# Designing a nanobody against an archaeal DUF424 protein

A glutamine lies among mostly hydrophobic strand residues on the target, a DUF424 domain-containing protein from Archaea.

Target sequence: MPQLSRKEKGSEIVITICDSELFGENFQEGDVKLEIDESFYGGEEATVDECLDALKEATIANMVGSIVEHAIEIGYVDPENVLEVEGVPHAQMARL

Starting nanobody: QVQLQESGGGLVQAGGSLRLSCAVSGSVLILFGMGWYRQAPGKQREFVASISFRGSTDYRDSVKGRFTISRDNAKNTVYLQMNSLKPEDTAVYYCNADPNWDGDSGLYYEYWGQGTQVTVSS

Modelled complex:
């Protein structure tokens, strides 16, 4: 179940999207570590469509989990720019 | 594989200038932070300068006004222009790159170069 968080920091609109099942989990492959901190990633339960709509307004986005494949399908994320850690996908987006 | 390659170090007389470069290859993620640290023999590594993906900069107080950090996002390359060099600036300078936007995103794999020697003689 994705959770969606929206924060404004200066001129940035920061969107974070993460599956709630991943909260508090730690993933590591080699030197790469992904720790899912609910204080950063926690937000409100949202549908995939609501998450994709929020990405339209983002200047920075952090995406972890099931939303990443949906972002790829609509062209927001290039599959070559996805980092997987123990099978968990992480992707980023930034707009100028 | 992510690789960082520093260049531009060397021997220079006090008052002189050097420009360091660091090119990052192989990163699949955006490098939101890039910067420079330095380490003199027998001392701990210390922060020199950093620059965000959007161009916001930060400097160690002792180099403000003498050093300028910049980056070329298209090339994933960070530069350090060092003017008015002093013998106290002598150190190995290390490039750093960080894909973490906000420090709290939980992604920990920042990258370090092998370093480039800067030697400032009187």
């Amino acid at each position: 179940m994705p959770q969606l968080s929206r924060k404004e920091k200066g001129s940035e609109i920061v969107i974070t999207i993460c599956d709630s099942e991943l909260f508090g989990e730690n993933f590591q492959e080699g030197d790469v570590k992904l720790e899912i901190d609910e204080s950063f990633y926690g937000g409100e339960e949202a549908t995939v469509d609501e998450c994709l709509d929020a990405l339209k307004e983002a200047t920075i986005a952090n995406m972890v989990g099931s939303i990443v494949e949906h972002a790829i399908e609509i062209g927001y994320v290039d599959p070559e720019n996805v980092l997987e850690v123990e099978g968990v996908p992480h992707a980023q987006m930034a707009r100028l | 594989q992510v690789q960082l390659q520093e260049s531009g170090g060397g021997l220079v007389q006090a008052g002189g200038s050097l420009r360091l470069s660091c090119a990052v290859s192989g990163s699949v993620l955006i490098l939101f932070g890039m910067g420079w640290y330095r380490q003199a023999p027998g001392k701990q590594r210390e922060f020199v300068a950093s620059i965000s993906f959007r161009g916001s900069t930060d400097y160690r107080d002792s180099v403000k006004g003498r050093f300028t950090i910049s980056r070329d996002n298209a090339k994933n390359t960070v530069y350090l222009q060092m003017n008015s060099l002093k013998p106290e600036d002598t150190a190995v300078y290390y490039c750093n790159a960080d894909p973490n936007w906000d420090g709290d995103s939980g992604l920990y794999y920042e990258y370090w170069g092998q370093g480039t020697q800067v030697t400032v003689s009187s």

That glutamine, target Q92, initially hydrogen-bonds to the backbone of the binder's CDR1 and CDR3 loops. Numbering is sequential along each chain, not by an antibody scheme. Every structure and outcome here is a computed prediction, not a laboratory measurement. Each mutant is compared with its parent sequence, the best design so far.

1. In CDR3, W101 rests against target E12 and I60. How would binding shift with W101I? Result: It would likely weaken, so the parent stays. The mutant cannot be placed reliably, leaving the loss of the broad ring as only a possible cause in this background.

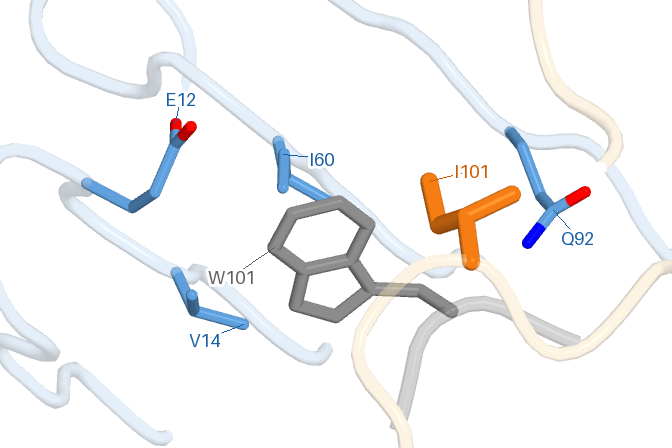
W101I, with the old side chain gray, the new one orange, and target E12, V14, I60 and Q92 blue. Here and below, any dashes link polar atoms that lie close in one sampled model; a bond that most other predictions lack is treated as absent in the text.

2. In CDR3, D104 grazes target F40, while S105 contacts that ring and hydrogen-bonds through its backbone to target Y41. Should D104G with S105P be prioritized? Result: No, predicted binding falls, and the pair is dropped. No dependable structure emerges, and neither substitution can be blamed alone.

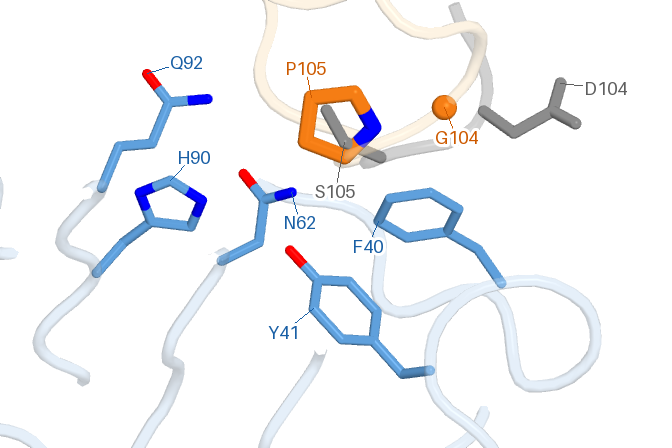
S105P and D104G near target F40, Y41 and H90.

3. CDR1's I30 contacts target Q92, M93 and A94. In CDR3, D104 skims target F40 and L107 meets target L34, L83 and H90. With I30H, D104N and L107F, is binding tightened or loosened? Result: Greatly loosened, the prediction suggests, so the parent stays. The new geometry is uncertain, but added polarity at 30 or bulk at 107 could disturb hydrophobic packing.

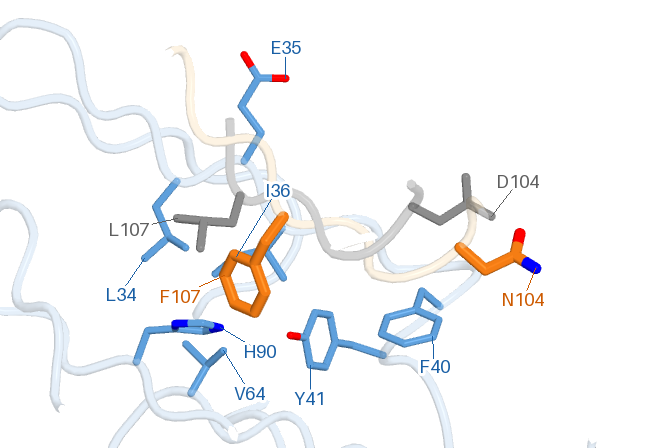
L107F and D104N near target L34, F40 and H90.

4. CDR2's R54 forms a salt bridge with target E12 and hydrogen-bonds to the backbone of target T59 and R95. D104 brushes target F40, and CDR3's Y109 covers target V32 and L83. What would R54I, D104K and Y109R do to engagement? Result: Probably weaken it, and none is kept. The contacts are unresolved, though isoleucine cannot supply the salt bridge.

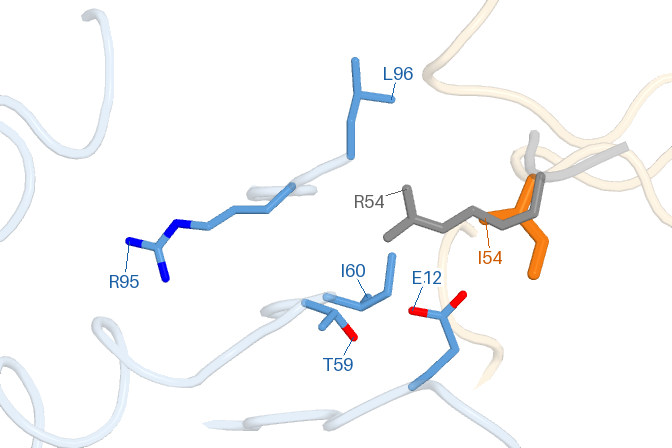
R54I laid onto the parent's pose, near target E12, T59 and R95.

5. I30 lies against target Q92, M93 and A94, R54 pairs with target E12, and Y109 meets target V32 and L83. How would binding shift with I30Y, R54V and Y109H? Result: It would likely weaken, leaving the parent in place. Losing arginine's charge may contribute, but all three loops change and no trustworthy pose results.

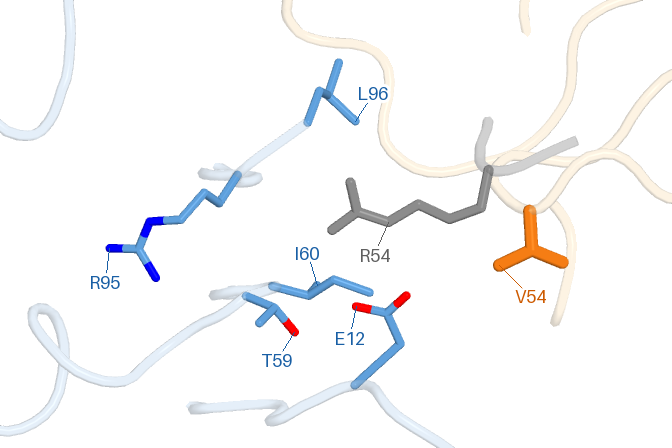
R54V near target E12, T59 and R95.

6. CDR1's V28 contacts target N81 and L83, R54 pairs with target E12, and the backbone of CDR3's P99 bonds to target Q92. Do V28N, R54M and P99I together deserve priority? Result: No, predicted binding falls sharply. The pose is uncertain. Every mutant lacking R54 fares worse, suggesting that its salt bridge matters, although none isolates it.

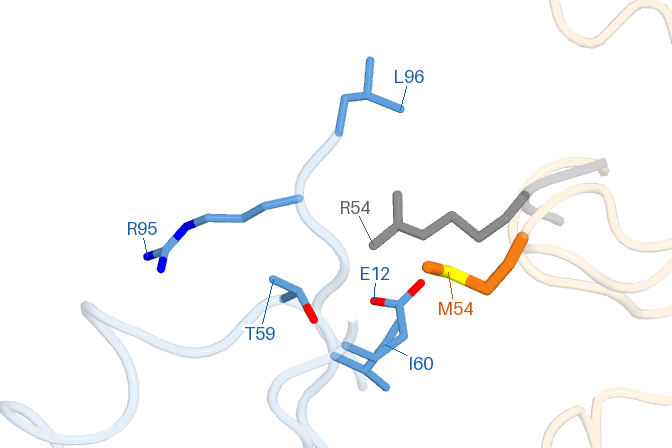
R54M laid onto the parent's pose, near target E12, T59 and R95.

7. W101 contacts target E12 and I60, S105 target F40 and Y41, and Y109 target V32 and L83. Do W101I, S105P and Y109V tighten or loosen binding? Result: They are predicted to tighten it, and this becomes the parent sequence. I101 keeps target I60, P105 meets target D37 and F40, and V109 keeps target V32. The binder shifts, losing some CDR1 contacts, while D102 and D104 gain hydrogen bonds to target N62 and Y41, respectively. This new seating may explain why substitutions from two rejected mutants succeed here.

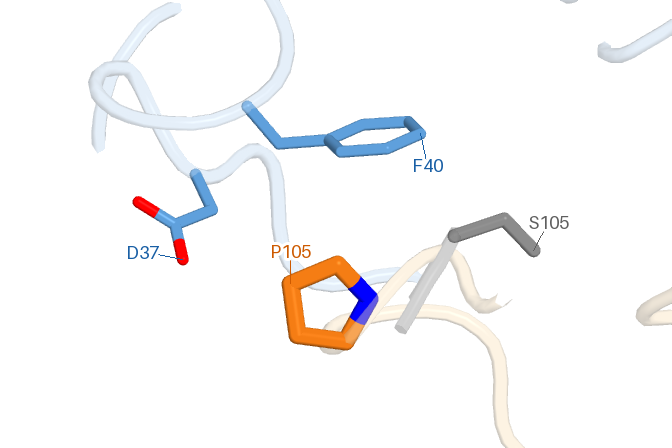
S105P near target D37 and F40, with the old binder laid onto the new pose.

8. V28 now only grazes target N81, and CDR3's D98 has no lasting target contact. What would V28N and D98N do to engagement? Result: Stronger engagement is predicted, and both carry forward. N28 hydrogen-bonds to target D78 and N81. Binder L31, F53 and L107 gain packing, while D102 loses its bond to target N62. An amide plausibly suits the polar patch beside position 28, but D98N may also contribute.

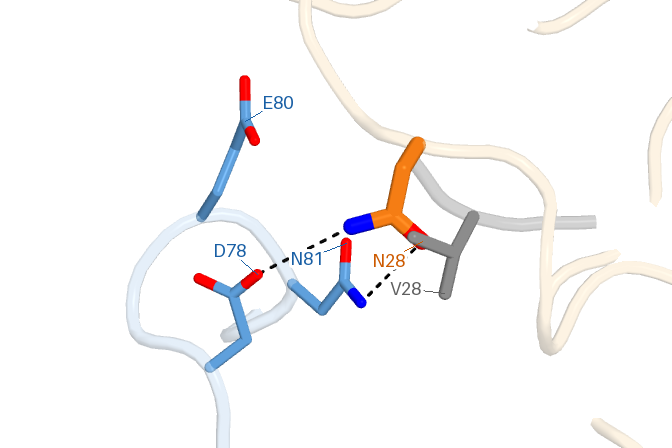
V28N near target D78, E80 and N81.

9. I101 contacts target Q92, and CDR3's G103 skims target F40 and N62. D104 lies against target F40 and Y41, hydrogen-bonding to target Y41 and H90. How would binding shift with I101Y, G103D and D104T? Result: It would likely weaken, so the parent stays. Y101 still meets target Q92, D103 makes little contact, and T104 bonds to target N62 and Q92. P99 loses its backbone bond to target Q92, which may outweigh the gains.

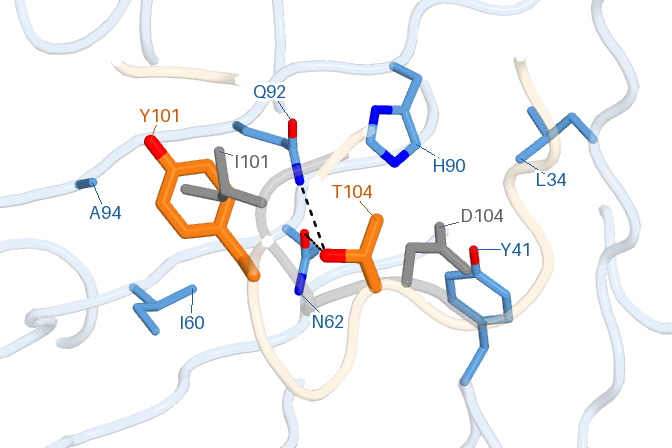
D104T and I101Y near target Y41, N62 and Q92.

10. CDR3's Y108 rests on target K33 and E35, pairing backbones with the former. Should Y108F be prioritized? Result: There is no particular reason, as predicted binding is about unchanged, and Y108 stays. F108 preserves these contacts, so the hydroxyl seems dispensable, though neighboring L107 loses some packing.

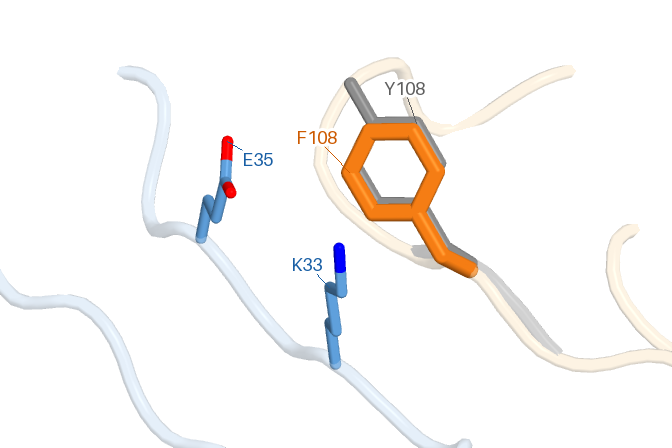
Y108F beside target K33 and E35.

11. CDR1's L31 leans on target Q92. With L31D, is binding tightened or loosened? Result: Much loosened, by the look of the prediction, so leucine stays. D31 scarcely reaches target N81 and Q92, and binder N28, F53 and I101 each lose a contact. A short, charged side chain probably packs poorly here and is costly to take out of water.

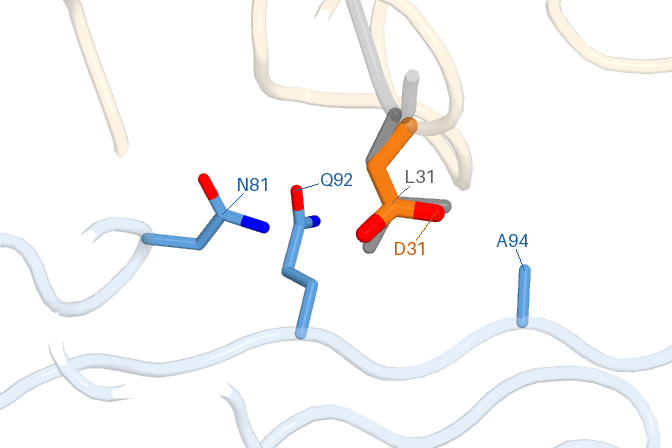
L31D near target N81, Q92 and A94.

12. P105 sits against target F40. What would P105T do to engagement? Result: Probably little, and proline is retained. T105 keeps that contact and adds a backbone bond to target Y41. Gains and losses elsewhere appear to balance.

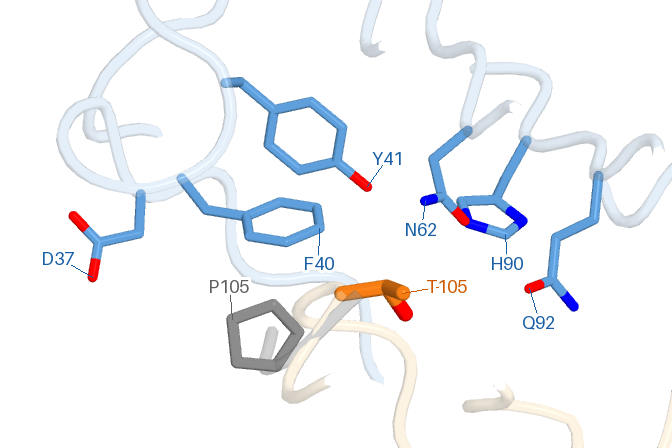
P105T near target D37, F40 and Y41.

13. CDR1's S27 hydrogen-bonds to target N81, I101 packs against and bonds to target Q92, and CDR3's G106 pairs backbones with target E35. How would binding shift with S27E, I101F and G106S? Result: It would likely weaken, and none is kept. S106 adds bonds to the backbone of target E35 and D37, and F101 contacts target Q92 and A94. However, binder positions 27, 28 and 101 lose hydrogen bonds and L31 and L107 lose packing, which may cost more.

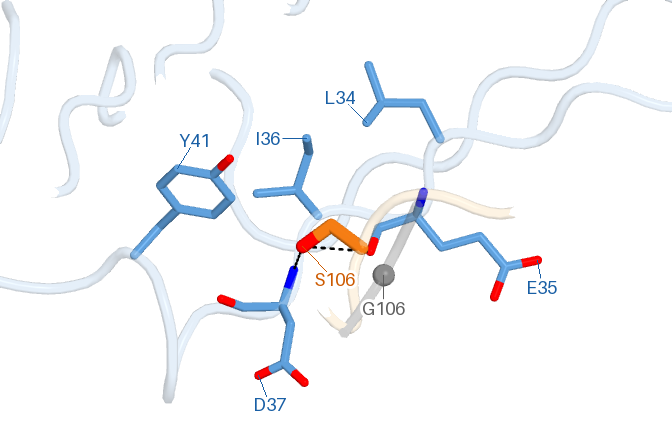
G106S near target E35 and D37.

14. The backbones of P99 and I101 bond to target Q92, while D104 bonds to target Y41 and H90. Is a mutant with P99Q, I101W and D104G worth prioritizing? Result: No, predicted binding drops steeply. No reliable pose explains why, though replacing proline and adding bulk could distort CDR3 beside target Q92.

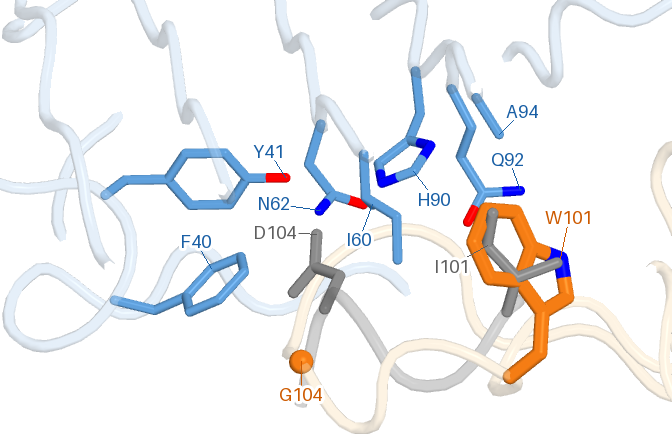
I101W and D104G laid onto the parent's pose, near target Y41, I60 and Q92.

15. D104 still contacts target F40 and bonds to target Y41 and H90. Does D104G alone tighten or loosen binding? Result: It is predicted to tighten it, giving a new parent sequence. G104 merely brushes target F40. N28 and I101 each lose a hydrogen bond, but I30 gains packing with target A94, and L31 gains contact with target N81 and a backbone bond to target Q92. Glycine may let CDR1 settle better in this background. The previous mutant's decline therefore probably involves P99Q, I101W or both.

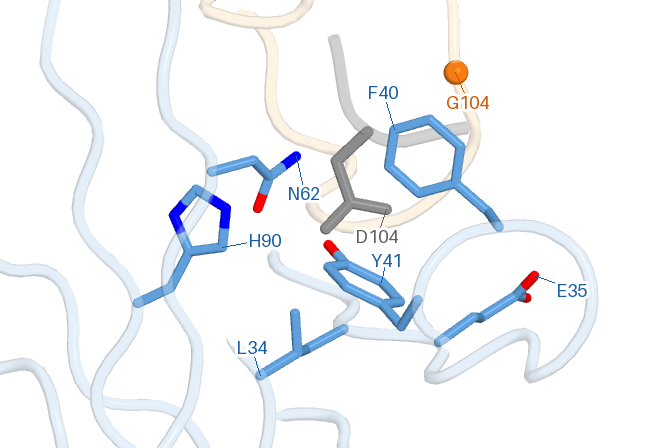
D104G near target F40, Y41 and H90.

16. G103 just reaches target K9, and L107 nestles against target L83 and H90. What would G103L and L107M do to engagement? Result: Probably weaken it greatly, so the parent stands. Without a dependable structure, crowding at 103 and a poorer fit at 107 both remain possible.

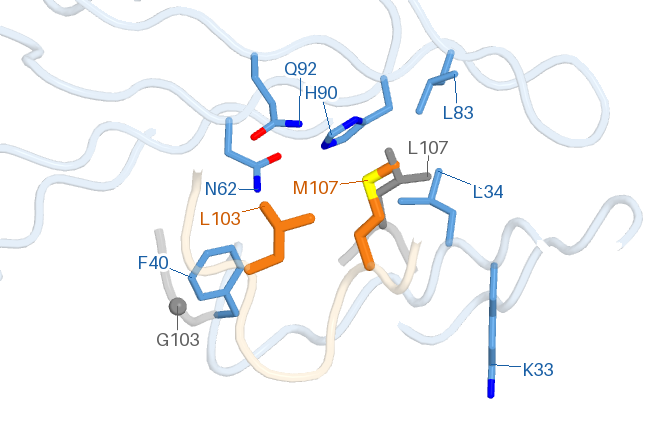
L107M and G103L near target L34, F40, L83 and H90.

The best design is mutant 15, which carries V28N, D98N, W101I, D104G, S105P and Y109V. Its interface is confidently modelled, and it is predicted to bind far better than the start.

Final sequence: QVQLQESGGGLVQAGGSLRLSCAVSGSNLILFGMGWYRQAPGKQREFVASISFRGSTDYRDSVKGRFTISRDNAKNTVYLQMNSLKPEDTAVYYCNANPNIDGGPGLYVEYWGQGTQVTVSS

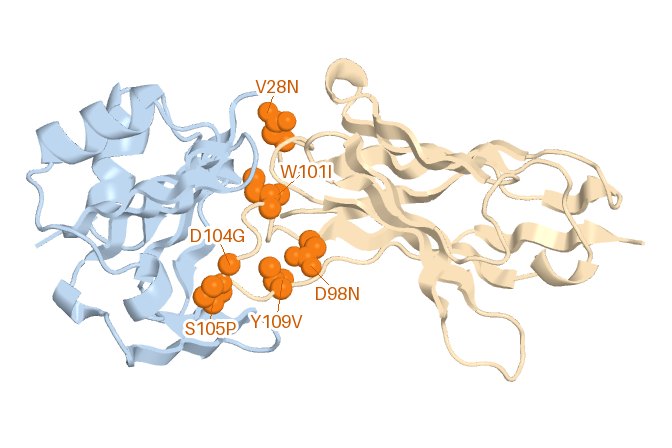
The final complex, with the target pale blue, the binder pale orange, and side chains that differ from the start as orange spheres.

The predictions favor a binder that offers backbone hydrogen bonds: L31 and P99 to target Q92, G106 to target E35, and Y108 to target K33. Hydrophobic side chains surround these, with I30 and F53 on target A94, I101 on target I60, L107 on target L83 and H90, and V109 on target V32. Among polar side chains, R54 pairs with target E12, S27 with target N81, and D102 with target N62.

In the shifted pose, the predictions prefer glycine at 104 and accept proline or threonine at 105 and tyrosine or phenylalanine at 108. They argue most directly against aspartate at 31. Replacing I30, R54, P99 or L107, or enlarging G103, also looks unfavorable, although that evidence comes only from combined substitutions.